The binder covered a surface of the flagellar protein FliL made up of a helical face, an adjoining strand and a lysine-rich loop. The starting design was a 63-residue minibinder with three helices.

Target sequence: MRKLTNMLVLIMLLGCGLSSSFHAQAEDGAPKDYAYFGFEPDIITNYISKQSKKIGYVRITMEIMVASPDHIAIIEHHAPLLRAAVVEVLGEQDELKVKSPTGKSEIRELCFETINRLLKEETGQELAVSLLFTKYIYH

Starting binder sequence: DERDFQAFLAMFVFEERVERGLVGPDQVAEMRARRAKLVADPKKRPEEERALAAYRRLKRRSQ

Predicted starting complex, target first:
């Protein structure tokens, strides 16, 4: 009796969660025309290794997702400032952070927050919906 | 060219870290040799000026 009741409750919870999540998120509040700005060339800069006498090197292919194609030209206009900010963020990171999966995620979030802070200051709006590292290579 | 622009940006960030005492002497020597080579090319001077302007804008906003 208790085993059968527990199985029914578990199945109903799984089914309800799956159905509601997929349907509601796909249609409510989502922008219809996402677009991507890519930095060309890739972001390339140094990091400092305390274990090595060499200067480290990181290369990132970075894309900014925006809610409308109309935002791309605005991002392009400010791209020199945004590239400078990303280079600064990366240049302040230590080797252990650059080379770890957790550190990579923290760096991406910091870049995203910094980009949106600058976009808000320059344009009045946080134009970046998401930030993507489509390539992340270190040496 | 954006590669030169970015190289100057990375140099400015590195030099700030040197001023803060965050860089070992071997890395300072290596990066200053790279800086000397980069700034010696007069064809790159417009990109150096553009990078300095962008870096100064950034520093004013990081307050």
């Amino acid at each position: 009796m208790r085993k059968l009741t527990n199985m029914l409750v578990l199945i109903m919870l799984l089914g309800c969660g799956l159905s509601s999540s997929f349907h509601a998120q796909a249609e409510d509040g989502a922008p219809k025309d996402y677009a991507y700005f890519g930095f060309e060339p890739d972001i390339i800069t140094n990091y400092i290794s305390k274990q090595s006498k060499k200067i480290g090197y990181v290369r990132i292919t970075m894309e900014i997702m925006v809610a409308s194609p109309d935002h791309i030209a605005i991002i392009e206009h400010h791209a020199p400032l945004l590239r400078a900010a990303v280079v600064e963020v990366l240049g302040e990171q230590d080797e252990l952070k650059v080379k770890s999966p957790t550190g990579k995620s923290e760096i991406r979030e910091l870049c995203f927050e910094t980009i949106n802070r600058l976009l808000k200051e320059e344009t009045g709006q946080e134009l970046a919906v998401s930030l993507l590292f489509t390539k992340y290579i270190y040496h | 060219d954006e590669r030169d622009f970015q190289a100057f940006l990375a140099m400015f960030v590195f030099e700030e870290r040197v001023e803060r005492g965050l860089v070992g002497p071997d890395q300072v020597a290596e990066m200053r040799a790279r800086r000397a080579k980069l700034v010696a090319d007069p064809k790159k001077r417009p990109e150096e000026e553009r990078a300095l302007a962008a870096y100064r804008r950034l520093k004013r906003r990081s307050q």

All structures and binding outcomes here were computed from models, and none was measured. Each variant was compared with the template, the best design up to that point.

## Variant 1: R61I

The R61I change was predicted to help binding. In the binder's third helix, Arg61 had touched the target's Leu118 and formed salt bridges with Glu121 and Glu122. Isoleucine gave up the bridges but packed against Leu81, Leu118 and Glu121. Covering the leucines may have been worth more than the ion pairs, which compete with water. R61I entered the template.

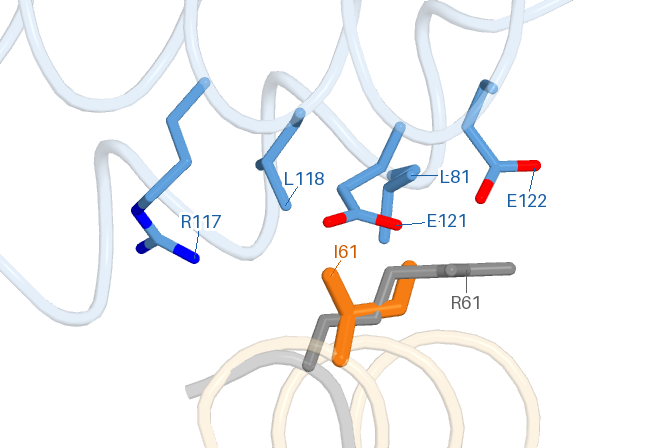
R61I near the target's Leu81, Leu118, Glu121 and Glu122, with the old side chain gray, the new one orange and target residues blue. In every panel, a dashed line is a polar contact in that particular model; some don't hold up in repeat predictions, and the text doesn't count them.

## Variant 2: L58G

When L58G was introduced, the modeled complex was far weaker. Leu58, also in the third helix, had rested on the target's Leu81, Ala84, Ala85, Glu88 and Leu118. The variant had no reliable pose, so its contacts could not be read. Glycine probably left this patch uncovered and loosened the helix.

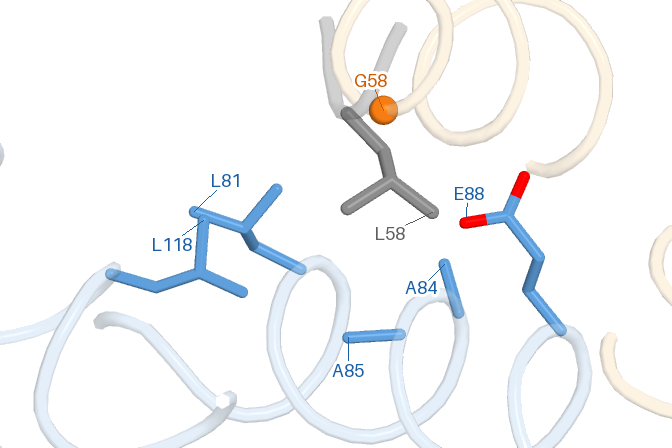
L58G laid onto the template's pose, beside the target's Leu81, Ala84, Ala85, Glu88 and Leu118.

## Variant 3: A54L

In silico, the A54L variant's affinity declined relative to the template. Ala54, in the third helix, had only grazed the target. Leucine packed against the target's Pro80 and Leu81, but the binder's Leu58 and Ile61 lost Leu81, and its Leu9 lost Arg83. The added bulk seems to have displaced useful neighbors.

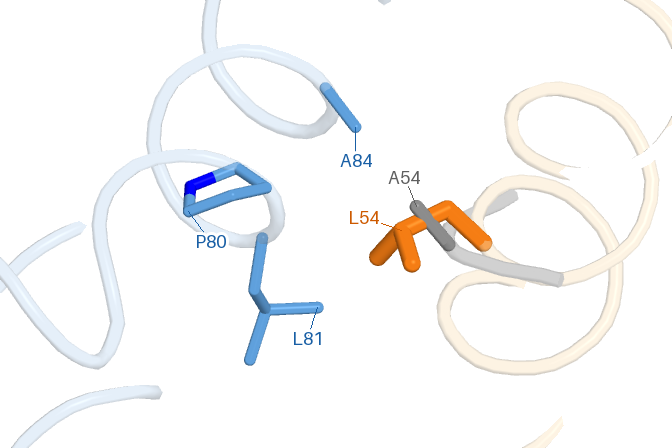
A54L beside the target's Pro80, Leu81 and Ala84.

## Variant 4: E30P

In this model, E30P appeared to leave the binder worse at binding FliL. Glu30, in the second helix, had leaned on the target's Ile55, whereas proline made no lasting contact. The binder's Gln27 also lost hydrogen bonds to the target backbone at Ser49 and Lys54. Proline lacks the amide hydrogen that a helix relies on, and may have distorted this segment.

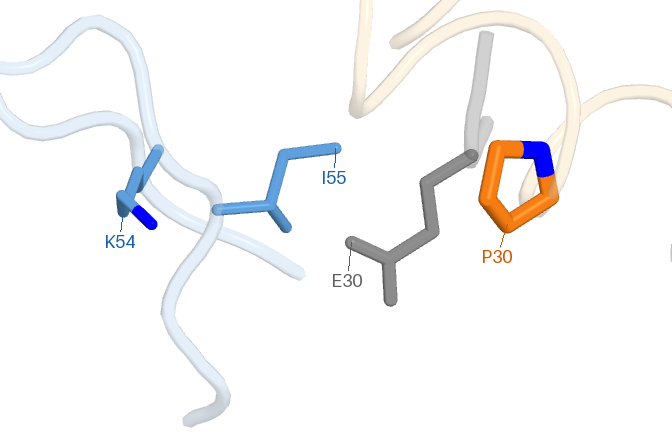
E30P near the target's Lys54 and Ile55.

## Variant 5: Q6N

The Q6N change was neutral for predicted binding. From the first helix, Gln6 had hydrogen-bonded to the target's Arg83 and to the backbone of Asp42 and Ile44. The shorter asparagine kept the bonds to Arg83 and Ile44 but lost the Asp42 bond and the packing against Ile43 and Ile44. The retained bonds were perhaps the important ones. The template kept glutamine.

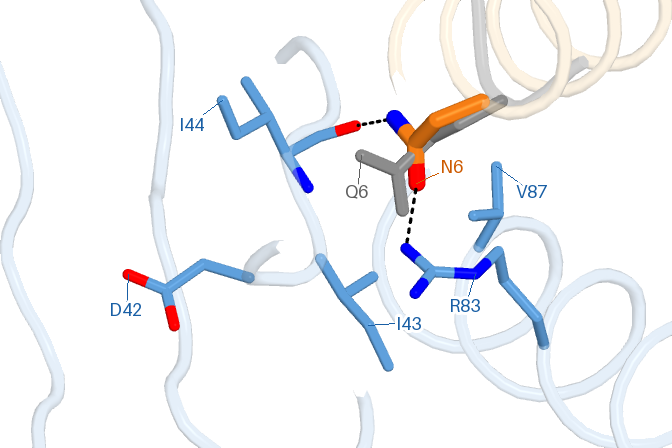
Q6N among the target's Asp42, Ile43, Ile44 and Arg83.

## Variant 6: L9F

With L9F introduced, the computed complex was much weaker. Leu9, in the first helix, had fitted against the target's Arg83 and Ala84. The phenylalanine variant could not be placed with confidence. A rigid ring may simply have been too large for a position so close to the target helix.

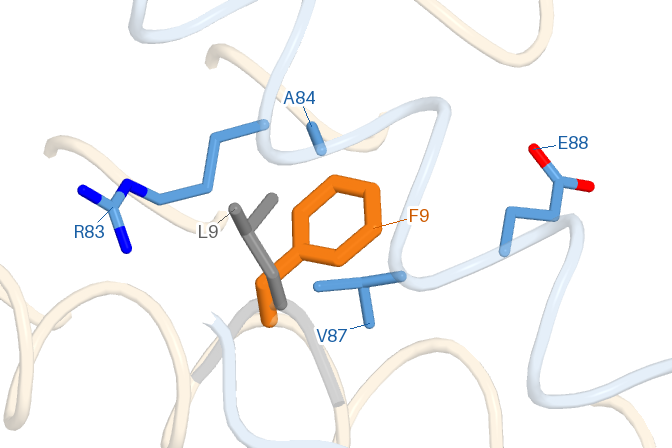
L9F near the target's Arg83, Ala84, Val87 and Glu88.

## Variant 7: A10T

The A10T variant's predicted affinity was on par with the template's. Ala10, in the first helix, had scarcely reached the target's Thr45, Asn46 and Val87. Threonine packed against Asn46, while contact with the target's Gly91 passed from the binder's Val13 to its Arg17. These small shifts apparently brought no net gain, and alanine stayed.

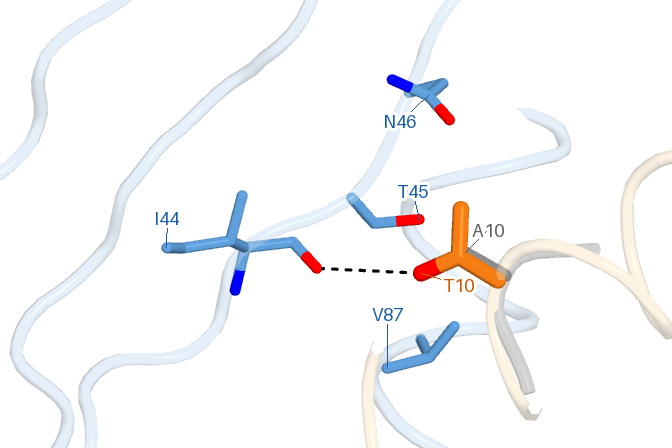
A10T beside the target's Thr45, Asn46 and Val87.

## Variant 8: Q6H, R17Q and L58Y

Together, Q6H, R17Q and L58Y appeared to leave the modeled binder better at binding the target. His6 preserved glutamine's contacts except the bond to the target's Asp42. Late in the first helix, Gln17 kept arginine's hydrogen bond to the target's Gly91 backbone and traded packing on Ile48 for a hydrogen bond to Asn46. Tyr58 covered the same patch as leucine and also hydrogen-bonded to the target's Glu88.

Elsewhere, the binder's Gly21 and Gln27 gained bonds to the target's Lys50 and Ser49, respectively, while its Glu2 lost Pro41 and Arg83. The new polar contacts plausibly helped, but no single mutation could be credited. All three were carried forward.

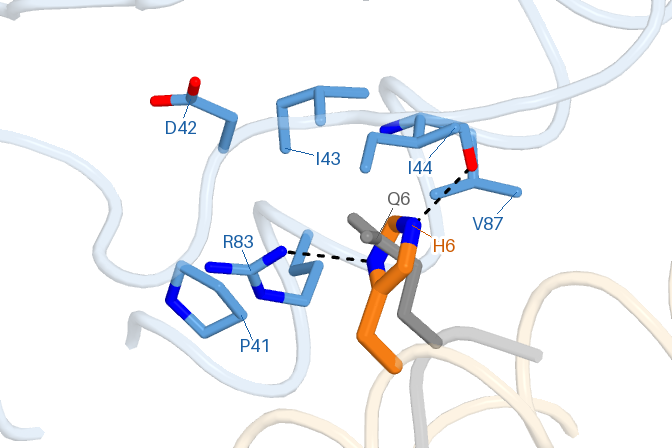
Q6H among the target's Asp42, Ile43, Ile44 and Arg83.

## Variant 9: R3E

The R3E change made no real difference to predicted binding. At the start of the first helix, arginine and glutamate both rested against the target's Pro41. That uncharged contact probably depended little on the charge at the side chain's tip. Arginine was retained.

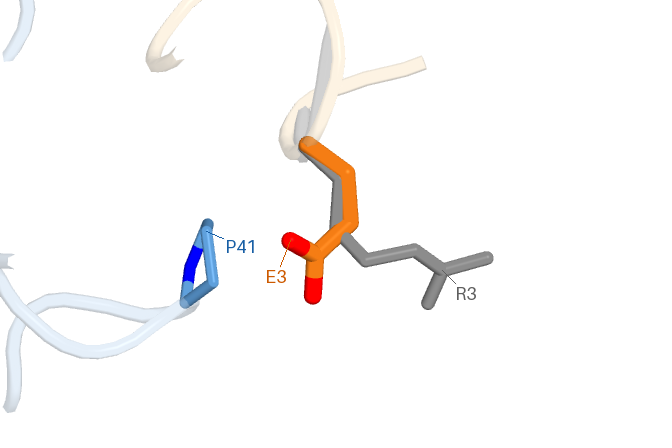
R3E beside the target's Pro41.

## Variant 10: Q17L

When Q17L was introduced, the predicted complex was far weaker. Leucine touched the target's Gly91 but could not replace glutamine's hydrogen bonds to Asn46 and the Gly91 backbone. The binder's Gly21 and Gln27 also lost bonds to the lysine-rich loop, despite new packing by its Arg20 and Met31. Both arginine and glutamine had bonded to Gly91, suggesting that this position needed a hydrogen-bond donor.

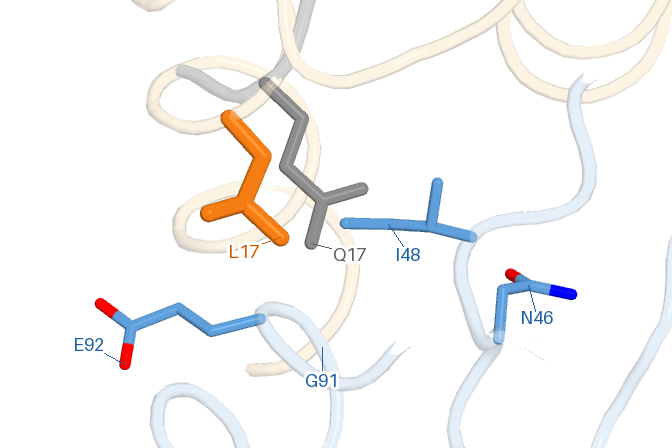
Q17L near the target's Asn46, Ile48 and Gly91.

## Variant 11: L22F

In silico, the L22F variant's affinity fell far below the template's. Leu22, in the loop after the first helix, had only brushed the target's Ile48 and Lys50. Phenylalanine packed against Ile48, but the binder's Gly21 lost its bond to Lys50, its Phe14 left Asn46, and its Asp26 left Lys53. The ring may have pushed the binder's loop out of position.

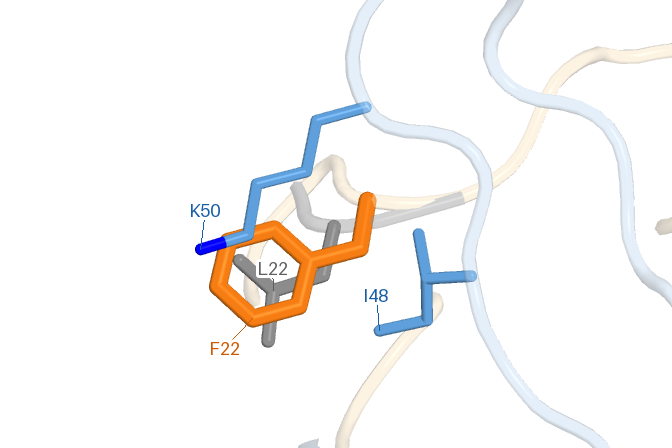
L22F beside the target's Ile48 and Lys50.

## Variant 12: I61K

In this model, I61K appeared to make the binder worse at binding. Like isoleucine, lysine touched the target's Leu81 and Leu118, and it restored the salt bridges to Glu121 and Glu122. However, the binder's Tyr58 lost Leu81, and its Arg34 lost the target's Tyr57. As with the original arginine, a long, positively charged side chain seemed a poorer fit despite the nearby acids.

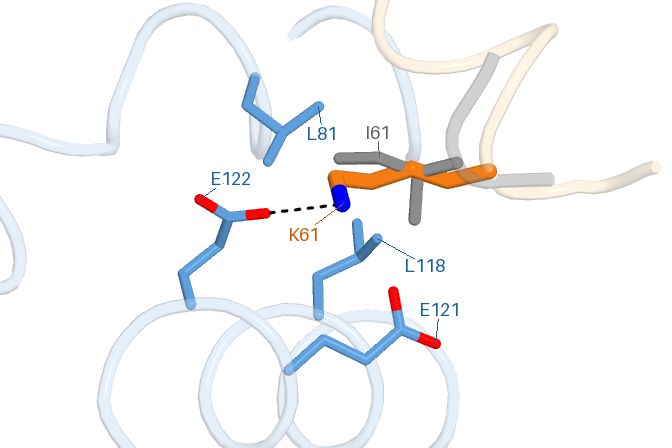
I61K among the target's Leu81, Leu118, Glu121 and Glu122.

## Variant 13: A10V

The A10V change helped binding in the model. Valine packed against the target's Thr45 and Val87, which alanine had hardly touched. The binder's Gln17 and Leu22 also settled against Ile48, although its Phe14 lost Asn46. Threonine has a similar shape and had been neutral on an earlier template, so a methyl in place of its hydroxyl may have suited this partly nonpolar gap. A10V joined the template.

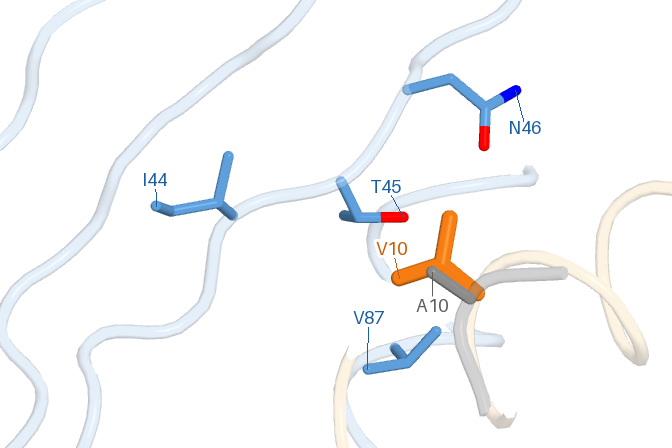
A10V beside the target's Ile44, Thr45 and Val87.

## Variant 14: D26E

With D26E introduced, the modeled complex was about as tight as before. In the second helix, aspartate and glutamate both touched the target's Lys53, though the binder's Phe14 lost Ile55 in the variant. Lengthening the side chain without changing its charge apparently offered little, and aspartate stayed.

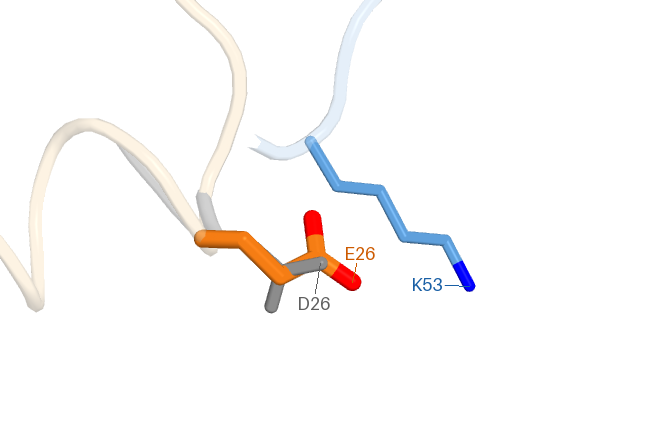
D26E beside the target's Lys53.

## Variant 15: R3E, F14Q and R57K

The computed affinity of the variant with R3E, F14Q and R57K roughly matched the template's. Glu3 still touched the target's Pro41. In the first helix, Gln14 exchanged phenylalanine's packing on the target's Ile55 for hydrogen bonds to Asn46 and Tyr57. In the third, Lys57 kept arginine's contact with the target's Leu81 and salt bridge to Glu122, but lost the hydrogen bond to His78.

The binder's loop bonded to the target's Lys53 instead of Lys50, its Val10 lost Val87, and its Arg20 lost a salt bridge to Glu92. Gains and losses may have canceled, and the template was unchanged.

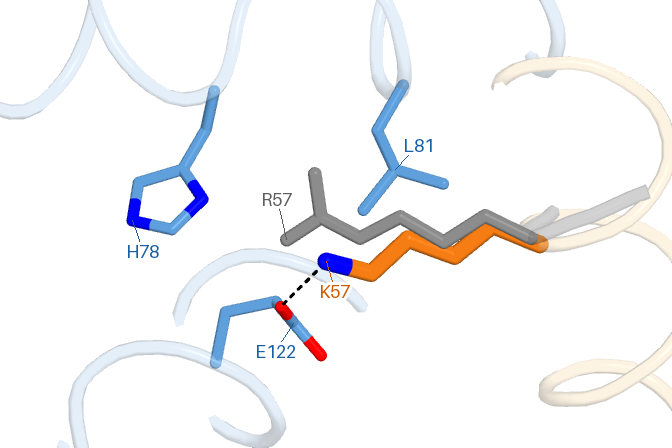
R57K near the target's His78, Leu81 and Glu122.

## Variant 16: F14Q, D26E and I61S

In this model, F14Q, D26E and I61S together appeared to leave binding no better or worse. Gln14 again bonded to the target's Asn46 and Tyr57, while Glu26 held no stable contact. Ser61 gave up isoleucine's packing but made a backbone hydrogen bond to the target's Arg117. The binder's loop again shifted toward Lys53. New bonds may have offset the lost packing, though the mutations' effects could not be separated. Isoleucine was evidently not indispensable in this combination, but the template stood.

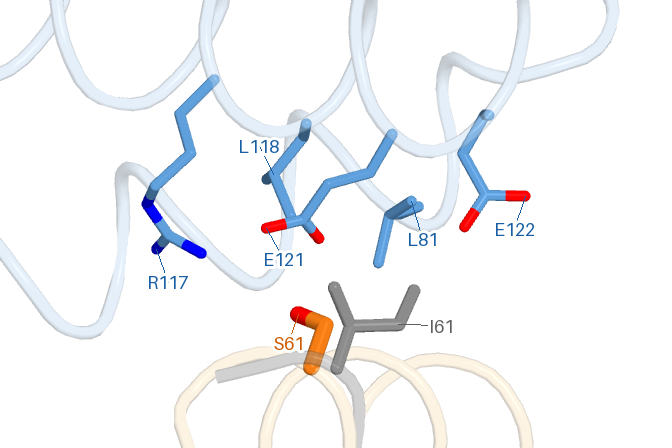
I61S near the target's Leu81, Arg117 and Leu118.

## The resulting design

The best design was variant 13, carrying Q6H, A10V, R17Q, L58Y and R61I. It had a confidently modeled interface and was predicted to bind far better than the starting design.

Final binder sequence: DERDFHAFLVMFVFEEQVERGLVGPDQVAEMRARRAKLVADPKKRPEEERALAAYRRYKRISQ

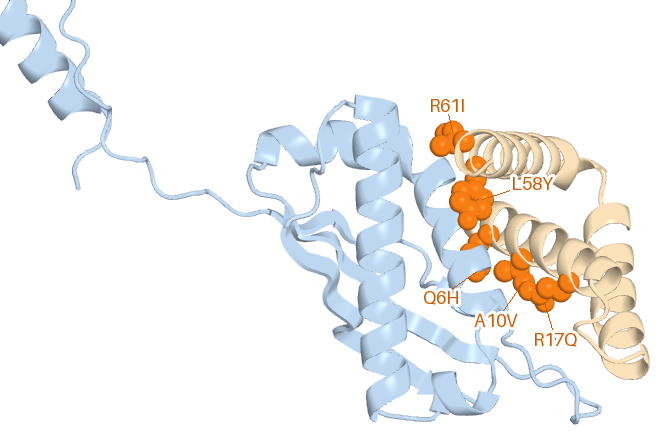
The whole final complex, with FliL pale blue, the binder pale orange and side chains that differ from the start as orange spheres.

## What FliL wants from a binder

On the target's helical face, the predictions favored close-fitting, largely nonpolar side chains: leucine at binder position 9 against Arg83 and Ala84, valine at 10 between Thr45 and Val87, and tyrosine or leucine at 58 over Ala84, Ala85 and the flanking leucines. At 61, they preferred isoleucine to arginine or lysine.

Along the target's strand and loop, they favored polar groups: histidine, glutamine or asparagine at binder position 6 for Ile44 and Arg83, a donor such as glutamine at 17 for Asn46 and Gly91, and an undisturbed Gln27 against the loop backbone. Binder positions 3 and 26 tolerated the swaps tried.

The predictions argued against aromatic rings at binder positions 9 and 22, extra bulk at 54, glycine at 58, leucine at 17 and proline at 30. A new contact tended to be a poor bargain when neighboring residues lost theirs.